# Shaping a nanobody against translation initiation factor IF-1

The target is translation initiation factor IF-1 from Synechococcus sp., a small protein that helps the bacterial ribosome begin protein synthesis.

Target sequence: MSKEDAIEMEGVVTESLPNAMFRVDLDNGFNVLAHISGKIRRNYIKILPGDRVKVELSPYDLNKGRITYRLKKK

Starting nanobody: QLQLVESGGGLVQAGGSLRLSCTASGSILNMGWFRQGPGKEREFVAVINVGNGATYYVDSVKGRFTISRDNAKNTLYLQMNSLKSEDTAVYYCAAQVSYSGPLEYWGKGTRVTVSS

Folding the sequences together gives this model.
């Protein structure tokens, strides 16, 4: 198992969902269902629609991701 | 059900080029290439979203490999340039057909050997 299997992308949150889940339109055109990372949760970072985020995905499941950073708005 | 057929593998000298093809039957959301080198685990190479052409590459092939797709022929390509001995592997085509599922469909693979 290699850390090289993780894909990182940036995108914009389009929708907040129950259980700290979010829809994210990634900049390259992928749309994913994402949960927040433990880092986001531990730092009490609130994720809202319109926020720019960094998302980590598995290349084996491209419809799901994990939000790892809240980025500054473009 | 959905079948994926790879072709284009072979023996090539370092610095050379090959183009792999993968023909699919049916509707597809994402397609990609993975590879497994001798004694190594399978690793991701590149992926393309069928609908909008979005791509992503592993760092080790970025700038050397190009993934593309001919939607009319339902065919995925991997153009491999500036090949290195570490690119030697069996290359697998994979496809994702539903938003809720993973990459579920896999080809049998095509062997690429890069000689020094």
């Amino acid at each position: 198992m290699s850390k090289e299997d993780a894909i990182e992308m940036e995108g914009v949150v389009t929708e907040s969902l129950p259980n700290a889940m979010f829809r994210v339109d990634l900049d390259n055109g992928f749309n994913v269902l994402a949960h927040i990372s433990g880092k986001i949760r531990r730092n009490y970072i609130k994720i809202l629609p319109g926020d720019r985020v960094k998302v980590e995905l598995s290349p084996y499941d491209l419809n799901k991701g994990r939000i790892t950073y809240r980025l500054k708005k473009k | 059900q959905l079948q994926l057929v790879e072709s284009g593998g072979g023996l090539v000298q370092a610095g050379g080029s090959l183009r792999l093809s993968c023909t699919a039957s049916g509707s597809i959301l994402n397609m990609g290439w993975f590879r497994q080198g001798p004694g190594k685990e399978r690793e991701f190479v590149a992926v393309i979203n069928v609908g909008n052409g979005a791509t992503y590459y592993v760092d080790s092939v970025k700038g050397r490999f190009t993934i593309s797709r001919d939607n009319a022929k339902n065919t995925l390509y991997l153009q491999m340039n500036s090949l290195k001995s570490e690119d030697t592997a069996v290359y697998y085509c994979a496809a994702q057909v539903s938003y809720s599922g993973p990459l579920e469909y896999w080809g049998k693979g095509t062997r690429v050997t890069v000689s020094s």

The site includes the target's loop from Pro59 to Asn63, a strand bearing Ile7 and Met9, and a patch formed by Asn28, Gly29 and Phe30. Numbering is sequential along each chain and follows no antibody scheme. All structures and binding outcomes here are computed predictions, with nothing measured in an assay. Each round makes one or more swaps in the nanobody and compares the variant with the current lead.

## Round 1: N30H

Could you say whether N30H is a favourable change for binding?

Result: Yes, it is predicted to be favourable, and it is kept. Both asparagine and histidine rest against target Leu62. The ring may cover that leucine better, though the contacts alone do not explain the gain.

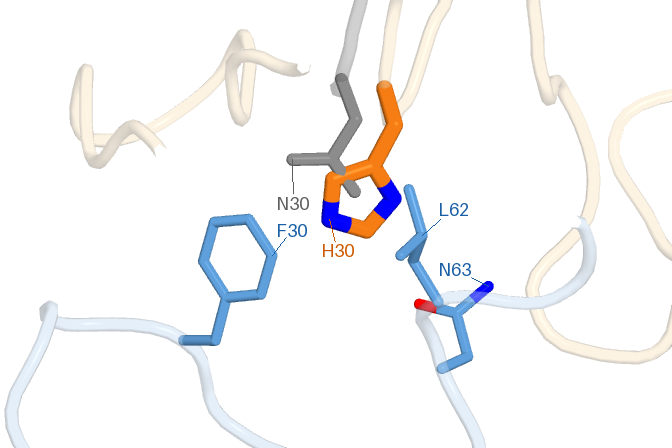
N30H beside target Phe30, Leu62 and Asn63, with the old side chain gray, the new one orange and target residues blue. The close-ups each come from a single predicted structure, whose polar contacts are dashed; the text follows the consensus of the predictions, so the two can differ.

## Round 2: L103T

Would L103T hurt the binder's grip on the target?

Result: Yes, predicted binding weakens, so Leu103 stays. Threonine preserves the packing and the backbone-to-backbone hydrogen bond with target Tyr60, and even adds a bond to that backbone. This apparently cannot make up for a shorter, less hydrophobic side chain.

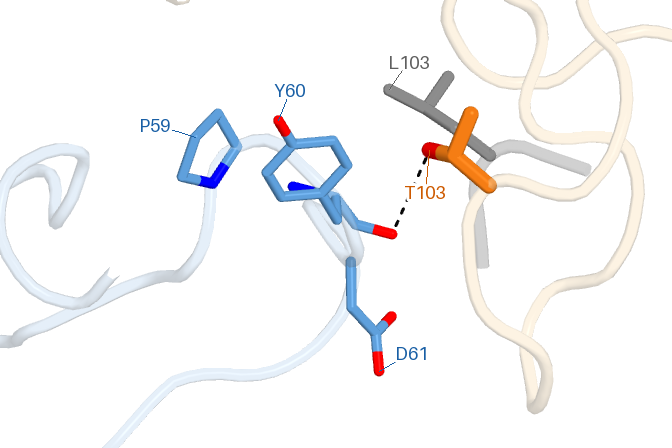
L103T with target Pro59, Tyr60 and Asp61.

## Round 3: Q96N

How does Q96N look for binding?

Result: Poor; modelled binding deteriorates, and Gln96 remains. Glutamine hydrogen-bonds to target Asp61, whereas asparagine only grazes target Asn63. Binder Pro102 gains contact with Asp61, but the amide, on a chain one carbon shorter, probably cannot reach its old partner.

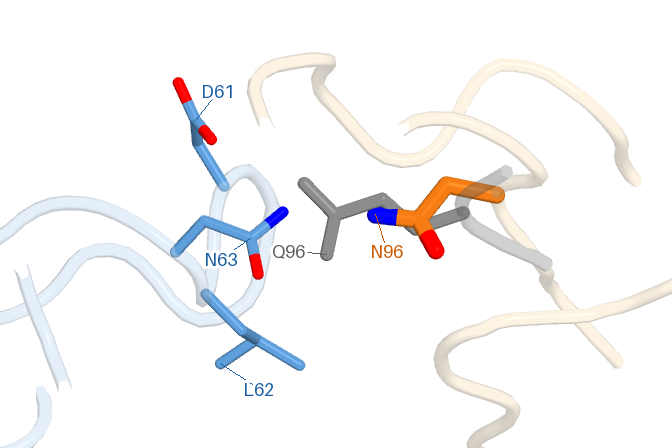
Q96N with target Asp61, Leu62 and Asn63.

## Round 4: L103M

How does L103M affect the thermodynamic favourability of binding?

Result: It goes up in the prediction, and Met103 joins the current lead. The packing and backbone bond with target Tyr60 persist, while binder Gln96 gains a hydrogen bond to the backbone of target Leu62. Flexible, unbranched methionine may let the loops settle together.

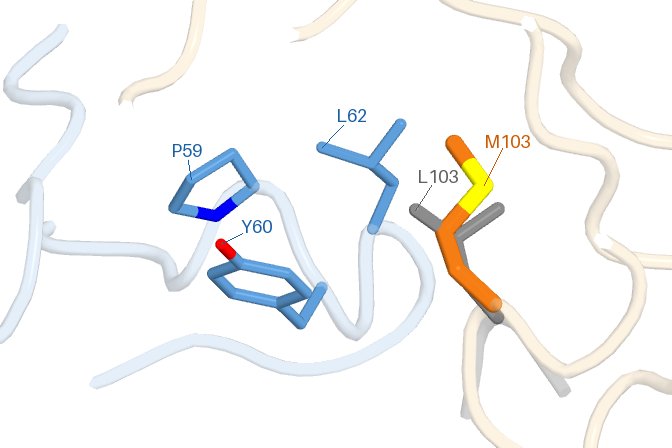
L103M with target Pro59, Tyr60 and Leu62.

## Round 5: A54M

Is A54M a favourable change for binding the target?

Result: No, it is predicted to be strongly unfavourable and is dropped. Binder Ala54 lies against target Gly29 and Phe30, and methionine extends the contact to Asn28. The likely trouble is too much bulk where the proteins approach closely.

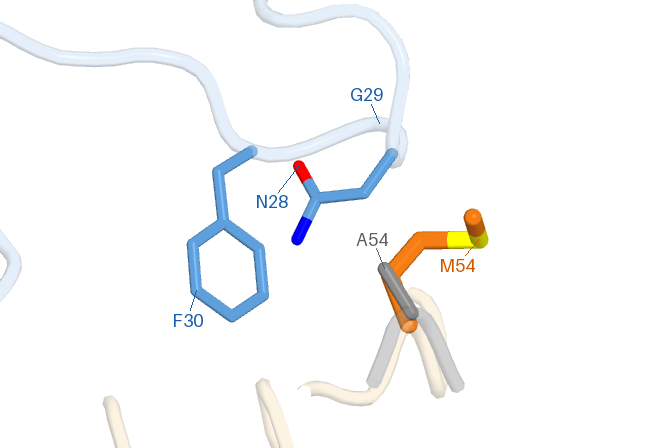
A54M with target Asn28, Gly29 and Phe30.

## Round 6: Y56F/M103F

Would Y56F/M103F loosen the binder's hold?

Result: Yes, predicted binding is far weaker, and neither swap is kept. In the current lead, Tyr56 covers target Ile7 and Met9, and Met103 meets target Tyr60. The pair removes a hydroxyl at one position and adds a ring at the other. The variant cannot be placed reliably, and this round cannot apportion the blame.

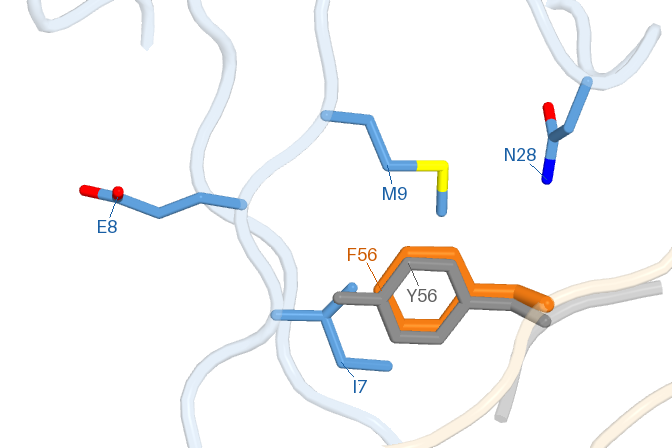
Y56F with target Ile7, Glu8, Met9 and Asn28.

## Round 7: L29W

How does binding look with L29W?

Result: Unremarkable, with predicted binding about unchanged, so Leu29 stays. Either side chain only brushes target Asn63. Binder Tyr99 gains packing against that asparagine while binder Ser98 loses its backbone hydrogen bond to it, possibly an even trade.

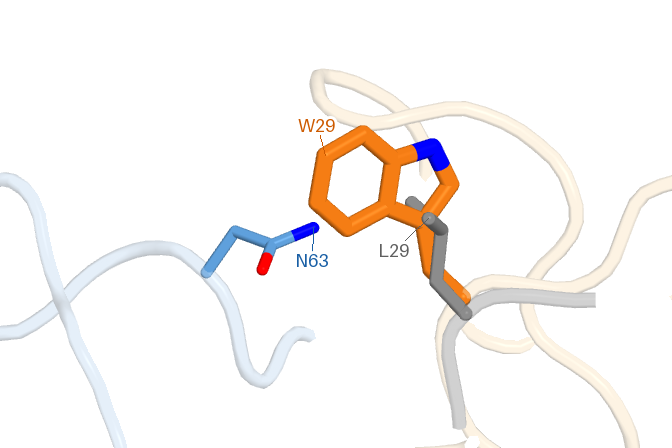
L29W with target Asn63.

## Round 8: H30D/Y99W

What does H30D/Y99W do to the favourability of binding?

Result: It falls steeply in the prediction, and the pair is discarded. Binder His30 lies against target Phe30 and Leu62 in the current lead, and the backbone of binder Tyr99 bonds to target Asn63. The variant has no dependable bound arrangement. A negative charge beside hydrophobic residues could be costly, but so could the larger tryptophan.

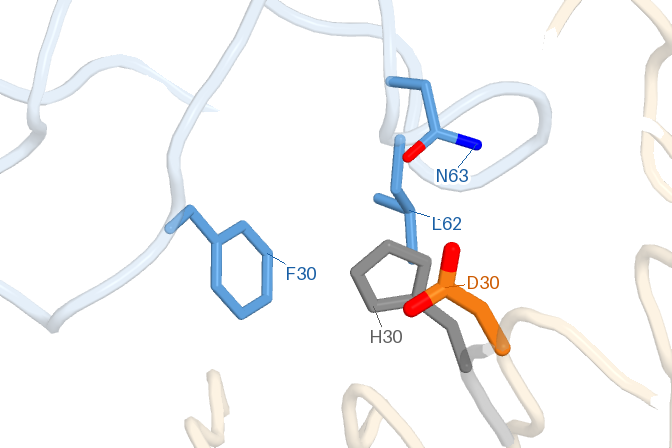
H30D with target Phe30, Leu62 and Asn63.

## Round 9: H30M

Would you call H30M a favourable change?

Result: No, it is computed to be unfavourable, and His30 stays. Methionine touches the same target residues, Phe30 and Leu62, while target Asn63 gains a hydrogen bond from binder Gln96 and loses one with the backbone of binder Ser98. Histidine's flat shape may matter more than hydrophobicity alone.

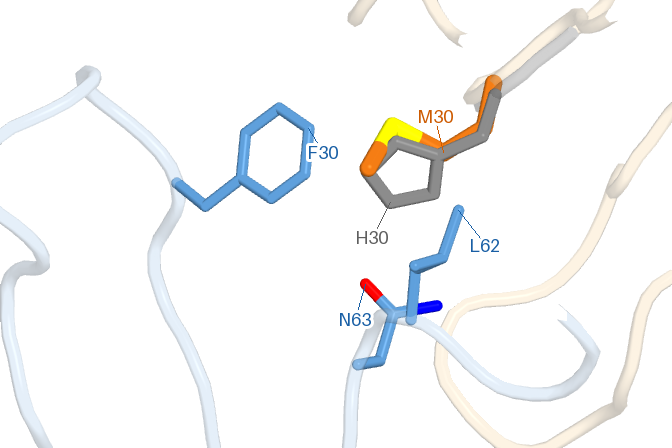
H30M with target Phe30, Leu62 and Asn63.

## Round 10: A54I

Would A54I hurt the binder's grip?

Result: Yes, it is expected to weaken binding greatly, so Ala54 remains. Isoleucine adds target Asn28 to alanine's contacts with Gly29 and Phe30, but its neighbours suffer. Binder Asn49 leaves target Phe30, and binder Asn52 and Thr55 lose hydrogen bonds to target Gly29 and Asn28, respectively. The branched side chain seems to wedge this patch open.

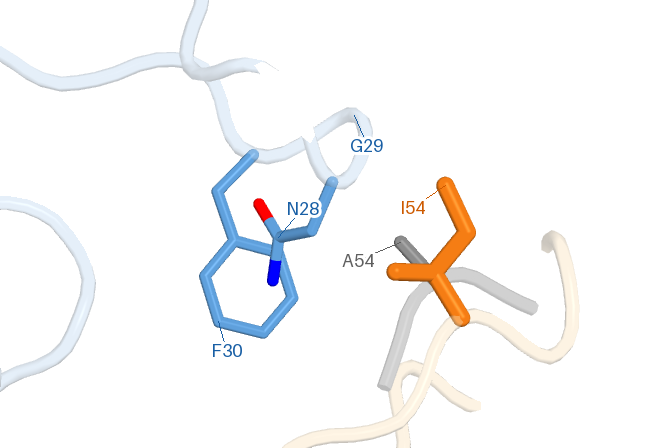
A54I with target Asn28, Gly29 and Phe30.

## Round 11: Q96T/S98T

How does Q96T/S98T look for binding?

Result: Very poor; predicted binding deteriorates sharply, and the current lead stands. Before the swaps, binder Gln96 bonds to target Asp61 and the Leu62 backbone, and the backbone of binder Ser98 bonds to target Asn63. Afterwards the complex is too uncertain to read. Losing glutamine's reach is a plausible cause, but the two threonines are not tested separately.

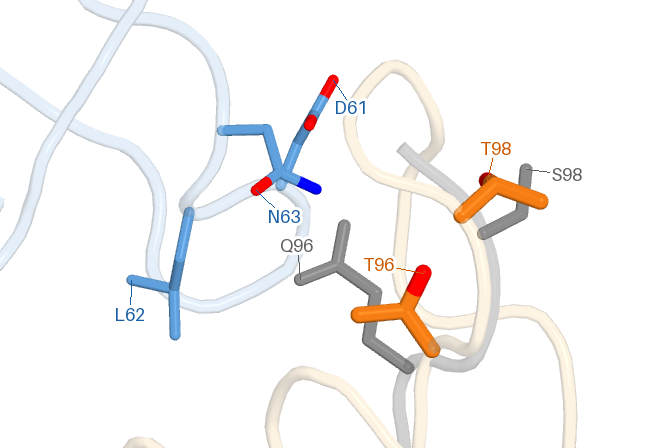
Q96T/S98T with target Asp61, Leu62 and Asn63.

## Round 12: N52Y

How is the favourability of binding affected by N52Y?

Result: It goes down in the model, so Asn52 is retained. Its small amide hydrogen-bonds to the backbone of target Gly29, whereas tyrosine finds no lasting contact. Binder Asn49 also comes away from target Phe30. A short polar group appears better suited to this stretch of backbone.

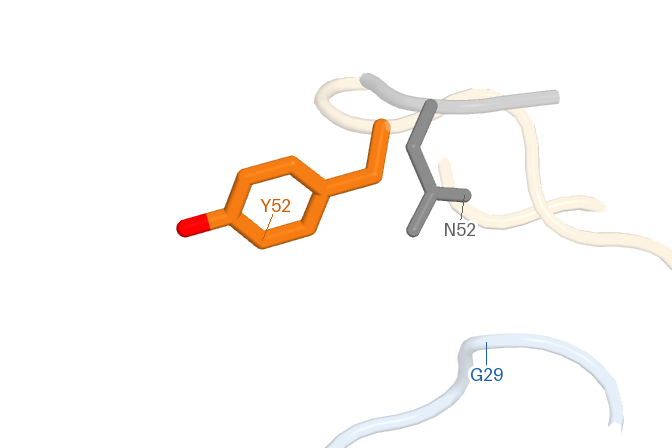
N52Y with target Gly29.

## Round 13: V47F

Could you say whether V47F favours binding?

Result: No, the prediction is unfavourable, and Val47 stays. Valine sits against target Phe30 and Leu62. Phenylalanine keeps Leu62 but exchanges Phe30 for Ile7 and Pro59, and binder Met103 also reaches target Leu62. Despite these new contacts, compact valine seems the better fit.

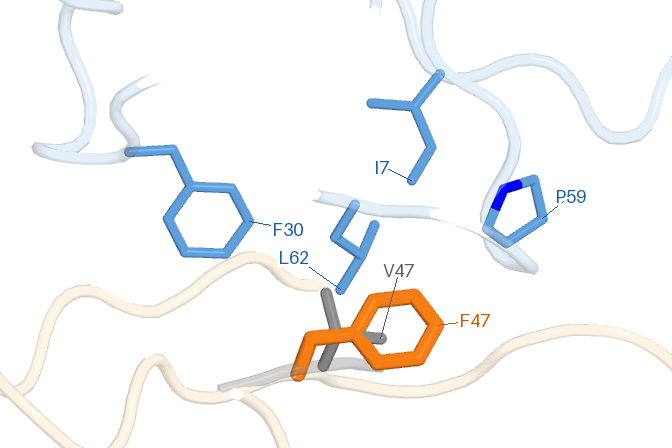
V47F with target Ile7, Phe30, Pro59 and Leu62.

## Round 14: M103F

Would M103F alone weaken the hold on the target?

Result: Yes, predicted binding is far weaker, and Met103 remains. Phenylalanine keeps the backbone bond and packing with target Tyr60 and spreads onto Pro59 and Leu62, but a rigid ring may sit awkwardly against this loop. This swap could account for the loss in round 6, leaving the effect of Y56F unknown.

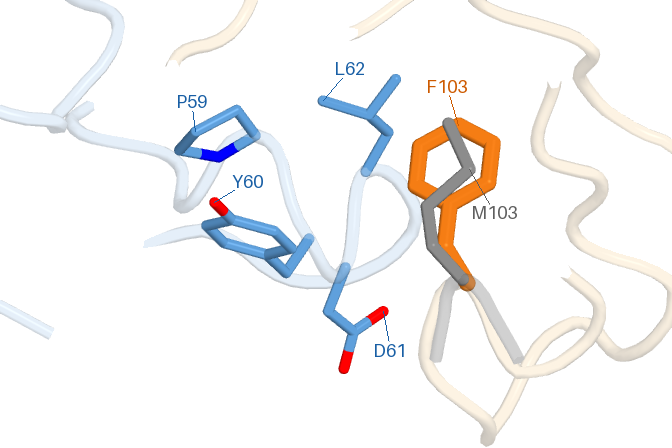
M103F with target Pro59, Tyr60, Asp61 and Leu62.

## Round 15: P102K/E104D

What is the outlook for binding with P102K/E104D?

Result: Promising, as predicted binding improves, and both swaps enter the current lead. Binder Pro102 only skims target Tyr60 and Asp61, whereas lysine lies against Asp61. Neither glutamate nor aspartate at binder position 104 makes steady contact. Attraction between lysine and the target's aspartate may help, but neither swap can be credited alone.

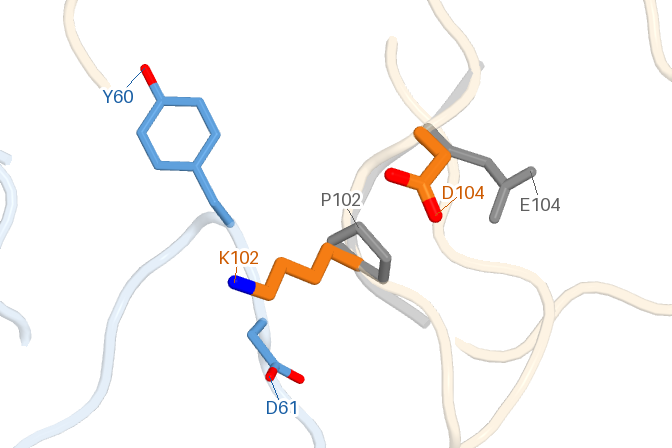
P102K/E104D with target Tyr60 and Asp61.

## Round 16: H30N

What happens to the favourability of binding with H30N?

Result: It is predicted to go down, so His30 is kept. The restored asparagine still meets target Leu62 and adds a hydrogen bond to target Asn63. As in round 1, the contacts do not explain the preference, though the ring may offer a better shape.

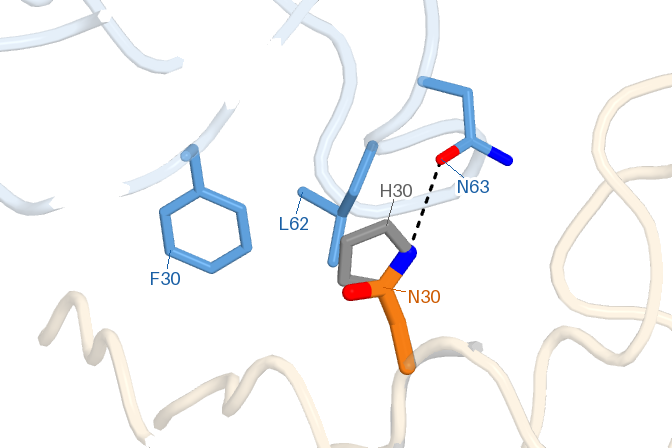
H30N with target Phe30, Leu62 and Asn63.

## Round 17: M103L

Is M103L a favourable change in the current lead?

Result: No, it is modelled as unfavourable, and Met103 stays. Both residues press against target Tyr60 and bond to its backbone. The agreement with round 4 suggests a difference in fit that these shared contacts do not reveal.

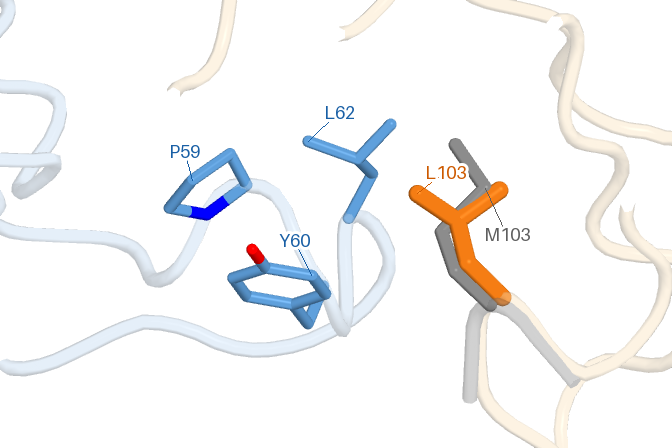
M103L with target Pro59, Tyr60 and Leu62.

## Round 18: A54G

Would A54G hurt the binder's grip?

Result: No, predicted binding holds roughly steady, and the current lead keeps Ala54. Glycine gives up alanine's packing against target Gly29 and Phe30, only grazing Asn28 and Phe30, while binder His30 gains contact with target Phe30. Taken with methionine and isoleucine, this suggests that smallness matters more here than packing.

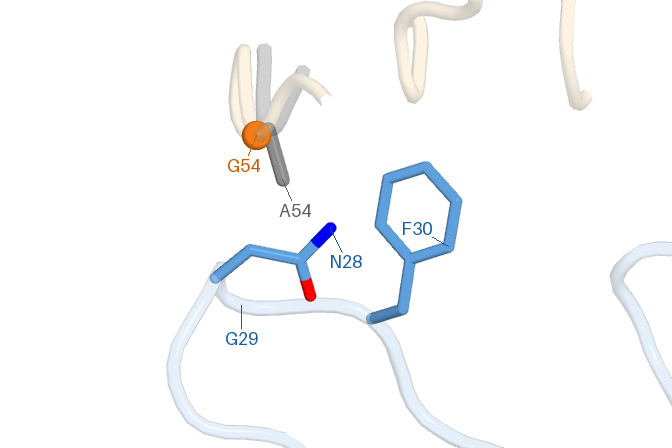
A54G with target Asn28, Gly29 and Phe30.

## The design with N30H/P102K/L103M/E104D

The best design overall is the one from round 15. Its predicted binding is far better than that of the starting nanobody, and its interface is modelled with confidence.

Final sequence: QLQLVESGGGLVQAGGSLRLSCTASGSILHMGWFRQGPGKEREFVAVINVGNGATYYVDSVKGRFTISRDNAKNTLYLQMNSLKSEDTAVYYCAAQVSYSGKMDYWGKGTRVTVSS

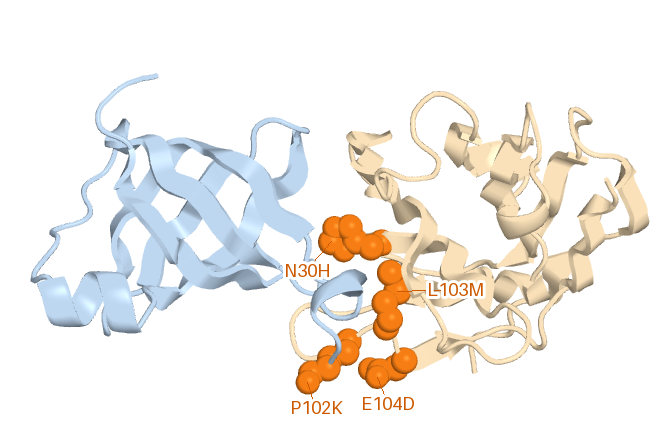
The whole final complex, with the target pale blue, the binder pale orange and the side chains changed by N30H/P102K/L103M/E104D as orange spheres.

## What this target wants from a binder

The predictions favour a close fit around the target's Pro59 to Asn63 loop. At binder position 103, flexible, hydrophobic methionine suits target Tyr60 better than leucine, threonine or phenylalanine. Beside target Leu62, they prefer histidine to asparagine or methionine at binder position 30, and valine to phenylalanine at 47. Near target Asp61, they favour the long amide of binder Gln96, along with Lys102 and Asp104 as a pair.

At the target's Asn28 to Phe30 patch, the predictions favour alanine or glycine at binder position 54 and a hydrogen-bonding asparagine at 52. Binder Phe34, Phe44, Tyr56 and Trp106 supply aromatic packing across target Ile7, Met9, Pro59 and Tyr60, although none is varied alone.

The changes to avoid, by these predictions, are bulk at binder position 54, large rings at 47, 52 or 103, and a shortened side chain at 96. Extra contacts often accompany weaker predicted binding, so size, shape and reach appear to be the better guides.